Interviewer: The target is a PAS domain-containing protein from Alphaproteobacteria.

Target sequence: MDFTALVELASGREAVPSDAMSANPPRSLPFNNALDLAEFQSVHEIVTGMSDDGVVVWDKFDIAPFAALMPSIATLDQFKTDAGEDDYIYRFVGQNLETIAKRSLRKTSLREVLHGKNRDAILQEYGATLTGRVPRASTGNVDISDLVWVRYLRFLYPVRTKTGVDRLLLFMLFAAP

Starting binder: MKLTEKQMKEKYGKDFDAFMNWFDDEFKELVKDGAVKESKYKDVRKTIVDEFQPYIPFKRAVE

Folding the sequences together gives this model.
């Protein structure tokens, strides 16, 4: 199944959001259908070798097998804000993601760089991935910058560190009309 | 035929330099995070040079 077909499967026949007020929030894709995409199949095969039961084990993690994909990968750590809310801080960030964002993202948090209903949906999706301990696939429009017509496909993996399942590994592909 | 690193630097100048600076900075952080051994630098760098793009590599939207 190709990128366009994955997006159509996830989107159904939803009305197009008003372009004046919002980006599309992320929408879930059936993860097993996402494995038909060659780029994702390659990532999944490598990630499975570093995982226990769908959770990446950071002590097994090695970026070297992903070297060709480093521009498209990021990692984030979950933390609690001073107000006790979940947030996520970027650690490693691939160059393609920073080009789309039009800024450096390393050591910035999701609450710093995202806003509104789309932020809330992304925070929920990331939290659910960590709590559920299963990988996810999703699609949406870029909203971290003014490139709001660019669509993405995002693959999320929960990552176990020494403190728990509190890190995310993500892989993103981008498409434009 | 892929361009050599020298040819990429000559053709793309500051954009190629910025990409390689990004790589060097992020590789150091990955070593600190335990996500790669420092001894892998040359092999990973060789791969990354071939992945430089002067613009975002988009998937075709209709495929």
């Amino acid at each position: 199944m190709d990128f366009t077909a994955l997006v159509e499967l996830a989107s159904g026949r939803e009305a197009v959001p008003s372009d004046a007020m919002s980006a599309n929030p992320p929408r879930s894709l059936p993860f097993n259908n996402a494995l038909d995409l060659a780029e994702f199949q390659s990532v999944h095969e490598i990630v499975t070798g570093m995982s226990d039961d769908g959770v990446v084990v950071w002590d097994k993690f090695d970026i070297a097998p992903f070297a060709a994909l480093m521009p498209s990968i990021a990692t984030l750590d979950q933390f609690k804000t001073d107000a006790g809310e979940d947030d996520y801080i970027y650690r490693f960030v691939g160059q393609n993601l920073e080009t789309i964002a039009k800024r450096s993202l390393r050591k910035t948090s999701l609450r710093e760089v995202l806003h509104g209903k789309n932020r809330d949906a992304i925070l929920q999706e990331y939290g659910a991935t960590l709590t559920g301990r299963v990988p996810r696939a999703s699609t949406g429009n870029v909203d971290i910058s003014d490139l709001v017509w660019v669509r993405y496909l995002r693959f999320l993996y929960p990552v176990r560190t020494k403190t728990g399942v509190d890190r995310l590994l993500l892989f993103m592909l981008f498409a434009a009309p | 035929m892929k361009l050599t690193e020298k040819q990429m630097k000559e053709k793309y100048g500051k954009d190629f330099d910025a990409f390689m600076n990004w790589f060097d900075d992020e590789f150091k952080e990955l070593v600190k995070d335990g996500a790669v051994k420092e001894s892998k630098y040359k092999d990973v760098r060789k791969t990354i040079v071939d992945e430089f793009q002067p613009y975002i590599p988009f998937k075709r939207a209709v495929e």

Designer: All structures here are computed, and every verdict on binding comes from a prediction, not a measurement.

Interviewer: Does V44G make the predicted binder–target association less stable?

Designer: Yes, far less stable. Binder V44, in helix 3, rests against target A64, whereas the glycine variant cannot be placed reliably on the target. Glycine removes a nonpolar contact and tends to loosen helices, and either could explain the loss. V44 stays.

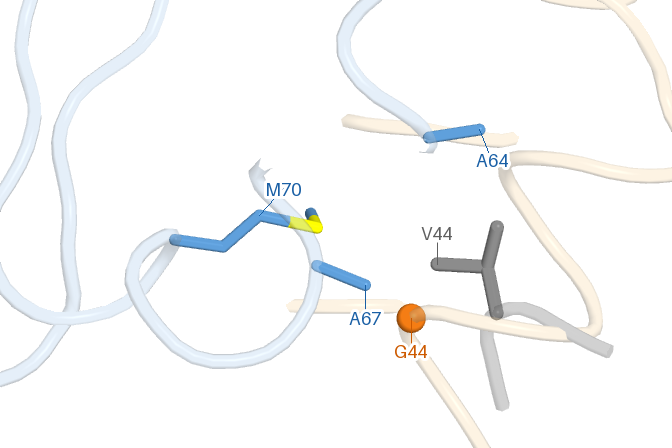
V44G overlaid on the parent's pose near target A64, A67 and M70, with the old side chain gray, the new residue orange and target residues blue. Dashes in these pictures mark polar contacts in a single prediction; the text goes by what most predictions agree on, which may be fewer bonds.

Interviewer: Can A18G+A61L be regarded as beneficial for engaging the target?

Designer: Yes, it is predicted to be beneficial. Binder position 18, in helix 2, has no lasting target contact with either residue. In helix 3, binder A61 only grazes target A175, while leucine reaches target T4, A175 and A176 and forms a backbone hydrogen bond with A176. The longer nonpolar side chain is a plausible source of the gain, though the changes are not separated. Both enter the parent sequence.

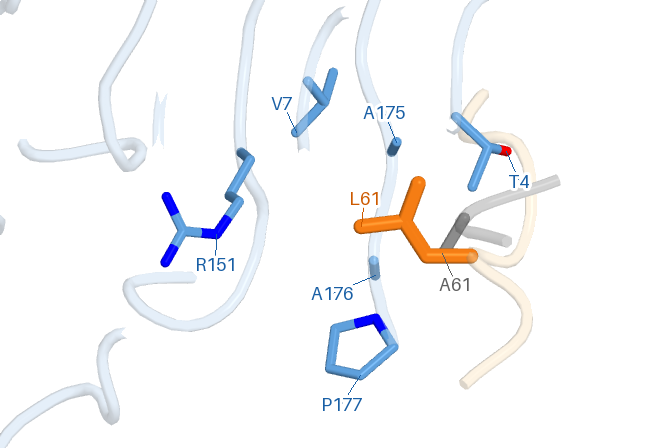
A61L beside target T4, A175 and A176.

Interviewer: Does L61F compromise recognition of the target?

Designer: Yes, predicted recognition is compromised. Phenylalanine keeps leucine's neighbours and adds target R151 and P177, while binder I56 and K59 also gain contacts. However, the backbone hydrogen bond to target A176 disappears. The rigid ring may hold the backbone in a poorer position despite touching more surface. Leucine stays.

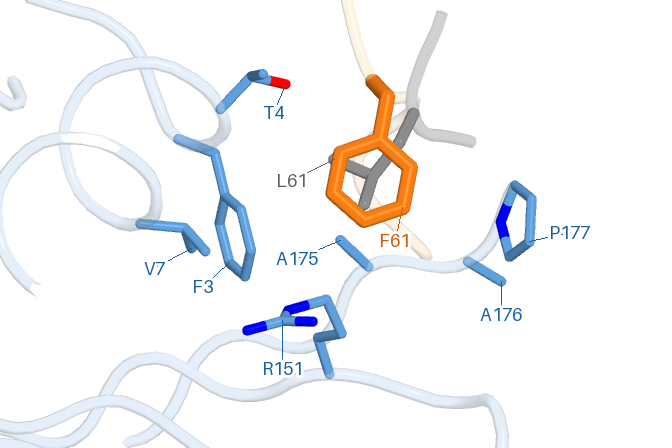
L61F among target T4, R151, A175, A176 and P177.

Interviewer: Does V44K+I56A favour binding or disfavour it?

Designer: It strongly disfavours predicted binding. In the parent sequence, helix 3 sets V44 against target A64 and A67, while its I56 brushes target T99 and I100. The variant has no dependable bound arrangement. A long, charged lysine seems ill suited to that alanine patch, but the shortened side chain at 56 may contribute. Neither is kept.

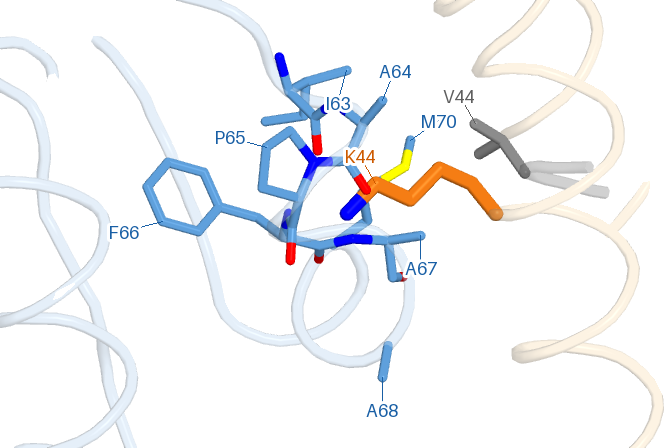
V44K overlaid on the parent's pose near target A64, A67 and A68.

Interviewer: With F19V+Q53V, is the association expected to be less stable?

Designer: Yes, it is. Binder F19, in helix 2, lies against target P71 and Q95, whereas valine only skims Q95. In helix 3, binder position 53 loses its faint contact with target N96. Binder Y55 picks up target P71 and N96, apparently without compensating. Aromatic rings stack well on proline, so losing F19 is my suspect, though it is not isolated. The parent sequence stands.

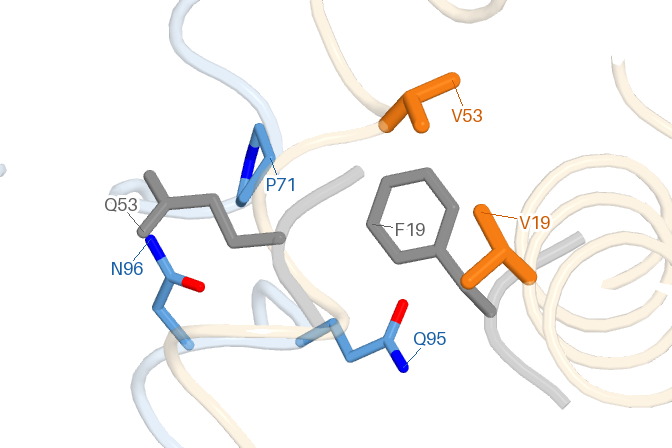
F19V+Q53V with target P71, Q95 and N96.

Interviewer: Is E26D+A35F beneficial for engagement?

Designer: No, it is predicted to be highly detrimental. Binder E26, in helix 2, touches target F92 and forms a salt bridge with target R106. Binder A35, in a loop, nestles against target W58 and F61, its backbone hydrogen-bonded to target I63. The variant finds no convincing placement. Aspartate has less reach and phenylalanine may crowd the target's aromatic rings, so either could be responsible. Both are dropped.

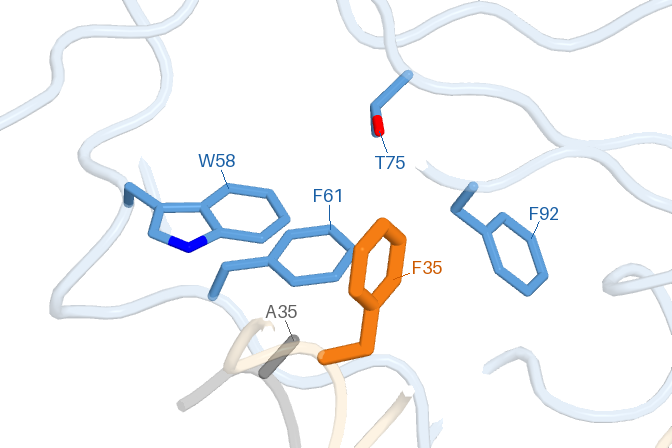
A35F near target W58, F61 and F92.

Interviewer: Does E26K compromise recognition?

Designer: No, modelled recognition is essentially unaffected. Lysine still touches target F92 but loses the R106 salt bridge. Binder F19 and W22 shed some contacts, including W22's hydrogen bond to the target V93 backbone, while binder Y55 and V62 gain others around target T99. The salt bridge therefore looks dispensable, perhaps because contacts elsewhere compensate. With no gain, E26 remains.

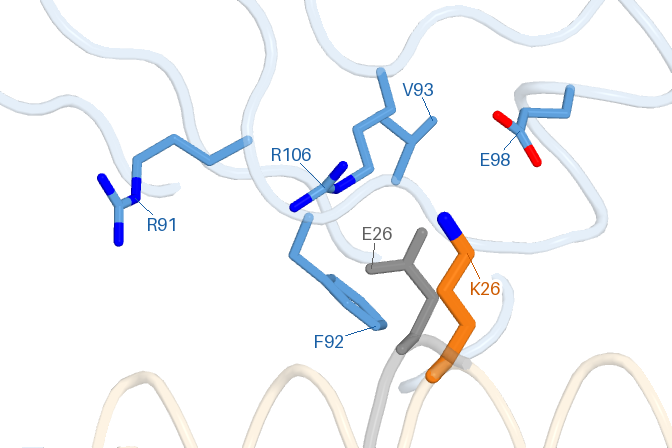
E26K near target F92 and R106.

Interviewer: Which way does L61V move binding?

Designer: It disfavours it in the prediction. Valine retains only a glancing contact with target A176, losing target T4, A175 and the backbone hydrogen bond. Binder V44 also loses target A67. Valine seems too short and phenylalanine too bulky, so leucine stays as the apparent best fit.

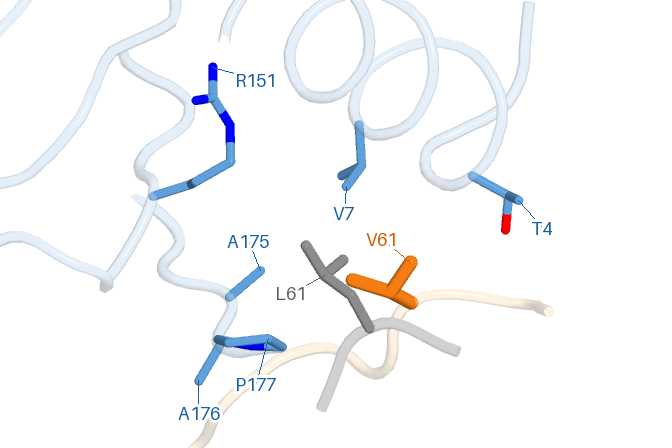
L61V beside target T4, A175 and A176.

Interviewer: Does F19W destabilise the association?

Designer: No, the computed association becomes more stable. Tryptophan meets the same target residues, P71 and Q95, and binder L61 gains a contact with target E8. The broader ring may cover the proline and glutamine more fully, which would fit the poorer showing of the variant containing valine here. W19 joins the parent sequence.

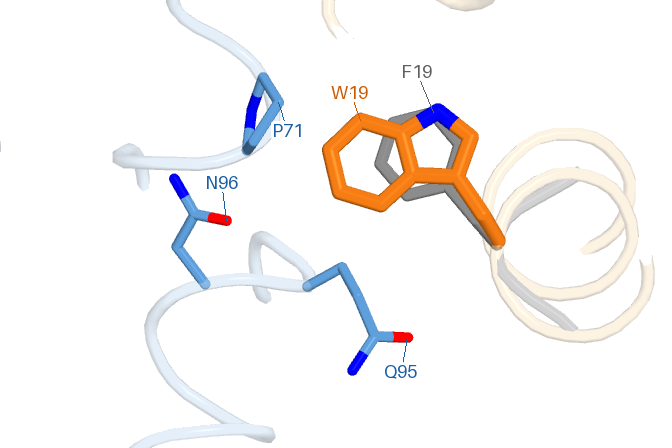
F19W against target P71 and Q95, with N96 nearby.

Interviewer: Can P54V be regarded as beneficial?

Designer: Yes, the prediction shows a benefit. Neither residue at this helix 3 position holds a target contact, but its neighbours rearrange. Binder Y55 now lies against target Q95 and hydrogen-bonds to target T99, and binder F58 gains target N96. Binder P57 gives up target N96, T99 and I100. Proline lacks the backbone NH that helices use, so replacing it may let this stretch settle differently. V54 is carried forward.

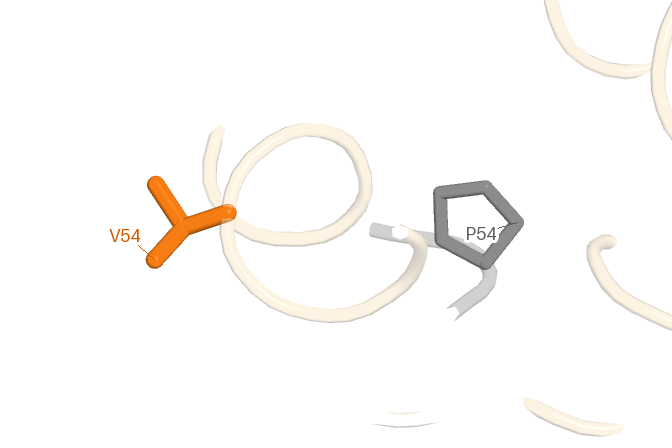
P54V with the old binder overlaid on the new pose and no target residue close enough to draw.

Interviewer: Does recognition suffer with D25N+D33P?

Designer: Yes, it is predicted to suffer. Both positions are in binder helix 2. At 25, either side chain only brushes target R106. Binder D33 has a backbone hydrogen bond to target W58 and a salt bridge with target R91, and proline loses both, keeping just a light touch on W58. Binder W22 also loses target F92. The contacts point to proline, without proving it. Neither change is kept.

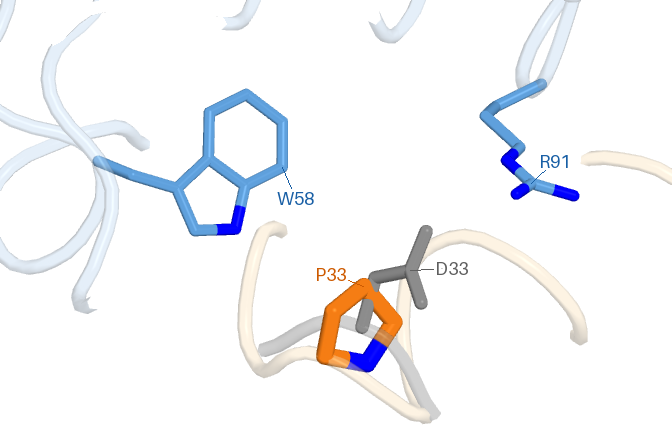
D33P near target W58 and R91.

Interviewer: Does D25S favour binding or disfavour it?

Designer: Neither, it seems from the prediction. Serine turns aspartate's marginal contact with target R106 into a hydrogen bond, while binder K59 loses target T99. A hydrogen bond at the interface edge competes with water and may add little. D25 stays.

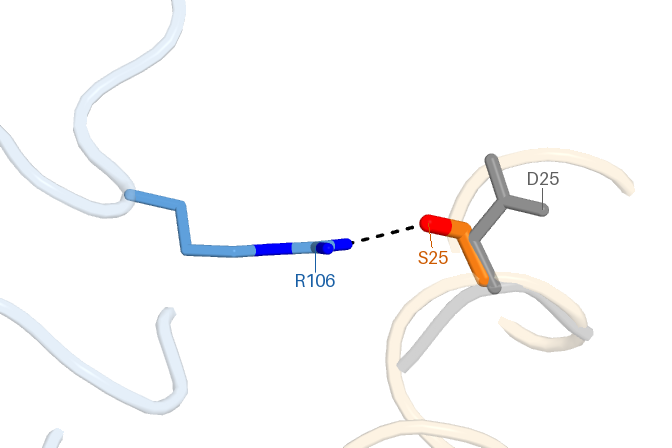
D25S beside target R106.

Interviewer: Does V36R+T47I make the association less stable?

Designer: Yes, much less stable in the model. Binder V36, in the loop, leans on target I63, and arginine trades that for a salt bridge with target D62. At binder position 47, in helix 3, isoleucine meets target A67 and A68 just as threonine does. Binder E26 and D33 gain contacts, but binder W22 loses target F92. Giving up nonpolar cover of I63 may be costly, though isoleucine could also crowd the alanines. Both are discarded.

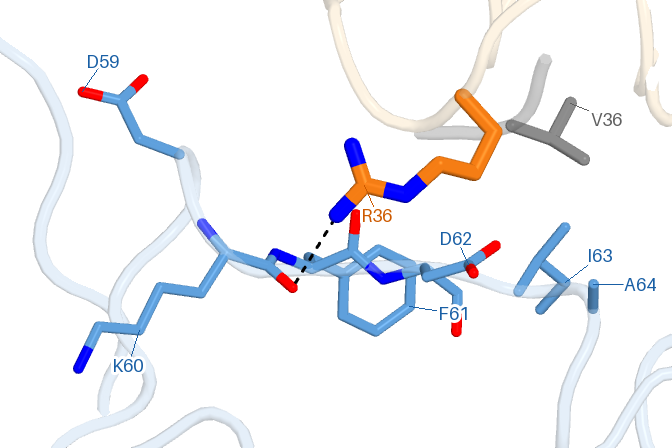
V36R near target D62 and I63.

Interviewer: Is D33M+F58V beneficial for engaging the target?

Designer: No, it is expected to be detrimental. Methionine keeps the backbone hydrogen bond to target W58 and lies against W58 and R91, but cannot form a salt bridge. At binder position 58, in helix 3, valine keeps target N96 and I100 but no longer reaches target F174. Binder E29 takes up a salt bridge with target R91, while binder W22 and K59 lose contacts. The missing charge or the missing ring could account for the decline. The parent sequence is unchanged.

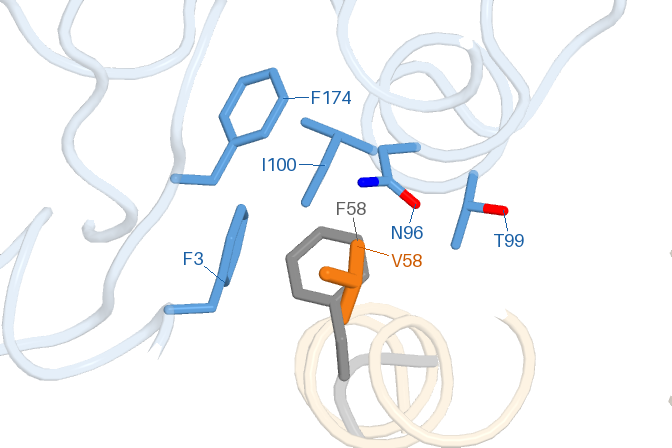
F58V near target N96, I100 and F174.

Interviewer: Does V36P compromise recognition?

Designer: Yes, according to the prediction. Proline still touches target I63, but neighbouring binder A35 loses its backbone hydrogen bond to that residue, and binder W22 loses target F92. New salt bridges, from binder D33 to target R167 and binder K40 to target D62, do not appear to compensate. Proline probably constrains the loop unfavourably, so valine stays.

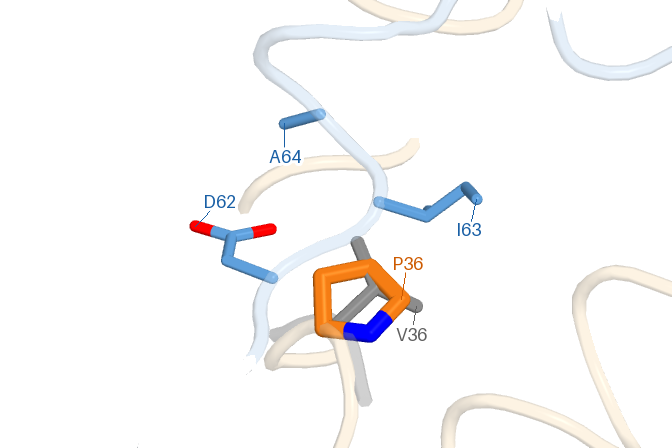
V36P beside target D62, I63 and A64.

Interviewer: Does A35V favour or disfavour binding?

Designer: Neither, as far as the model shows. Valine preserves alanine's contacts with target W58 and F61 and the backbone hydrogen bond to target I63, although binder D33 loses its hydrogen bond to W58. There seems to be room for a little more bulk, but no reward. A35 is retained.

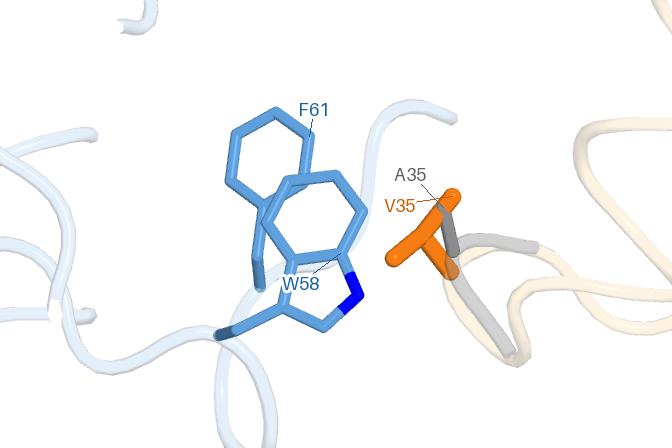
A35V against target W58 and F61.

Interviewer: Which design is best overall?

Designer: The one carrying A18G+F19W+P54V+A61L. Its modelled interface is confident, and its predicted binding is far better than the starting binder's.

Final binder: MKLTEKQMKEKYGKDFDGWMNWFDDEFKELVKDGAVKESKYKDVRKTIVDEFQVYIPFKRLVE

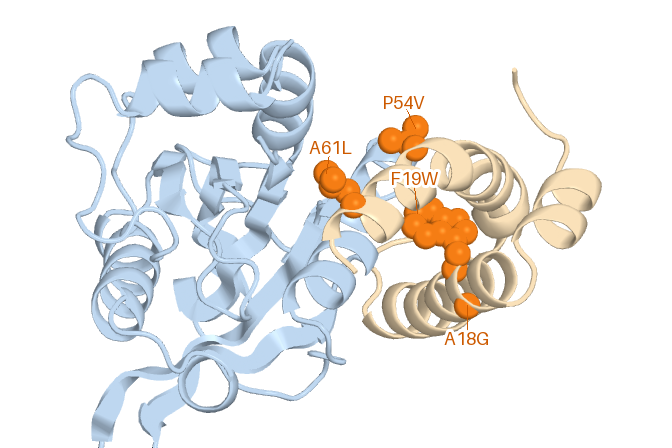
The final complex, with the target pale blue, the binder pale orange and side chains that differ from the start as orange spheres.

Interviewer: What does this target want from a binder?

Designer: The predictions favour a largely nonpolar face with well-matched side-chain sizes. In binder helix 2, that means a broad aromatic at 19 against target P71 and Q95. Beside it, binder W22, F23 and L30 cover target I63, M70 and F92 between them, though they are never varied. Binder D33 pairs with target R91, and both variants replacing it fare worse, each with a second change. The charge at binder 26 and the side chain at 25 seem more forgiving.

In the binder loop, the predictions favour alanine or valine at 35 and valine at 36, preserving the backbone hydrogen bond to target I63. In binder helix 3, they favour valine at 44 against target A64, and valine over proline at 54, with Y55 reaching target T99 and F58 reaching target F174. Leucine is preferred at binder 61, although it contacts only target A176 in the final model.

They argue against glycine at binder 44, proline at 36, and valine or phenylalanine at 61. Paired changes also cast doubt on lysine at 44, arginine at 36, proline at 33 and a bulky ring at 35. Extra contacts or salt bridges alone do not reliably improve predicted binding.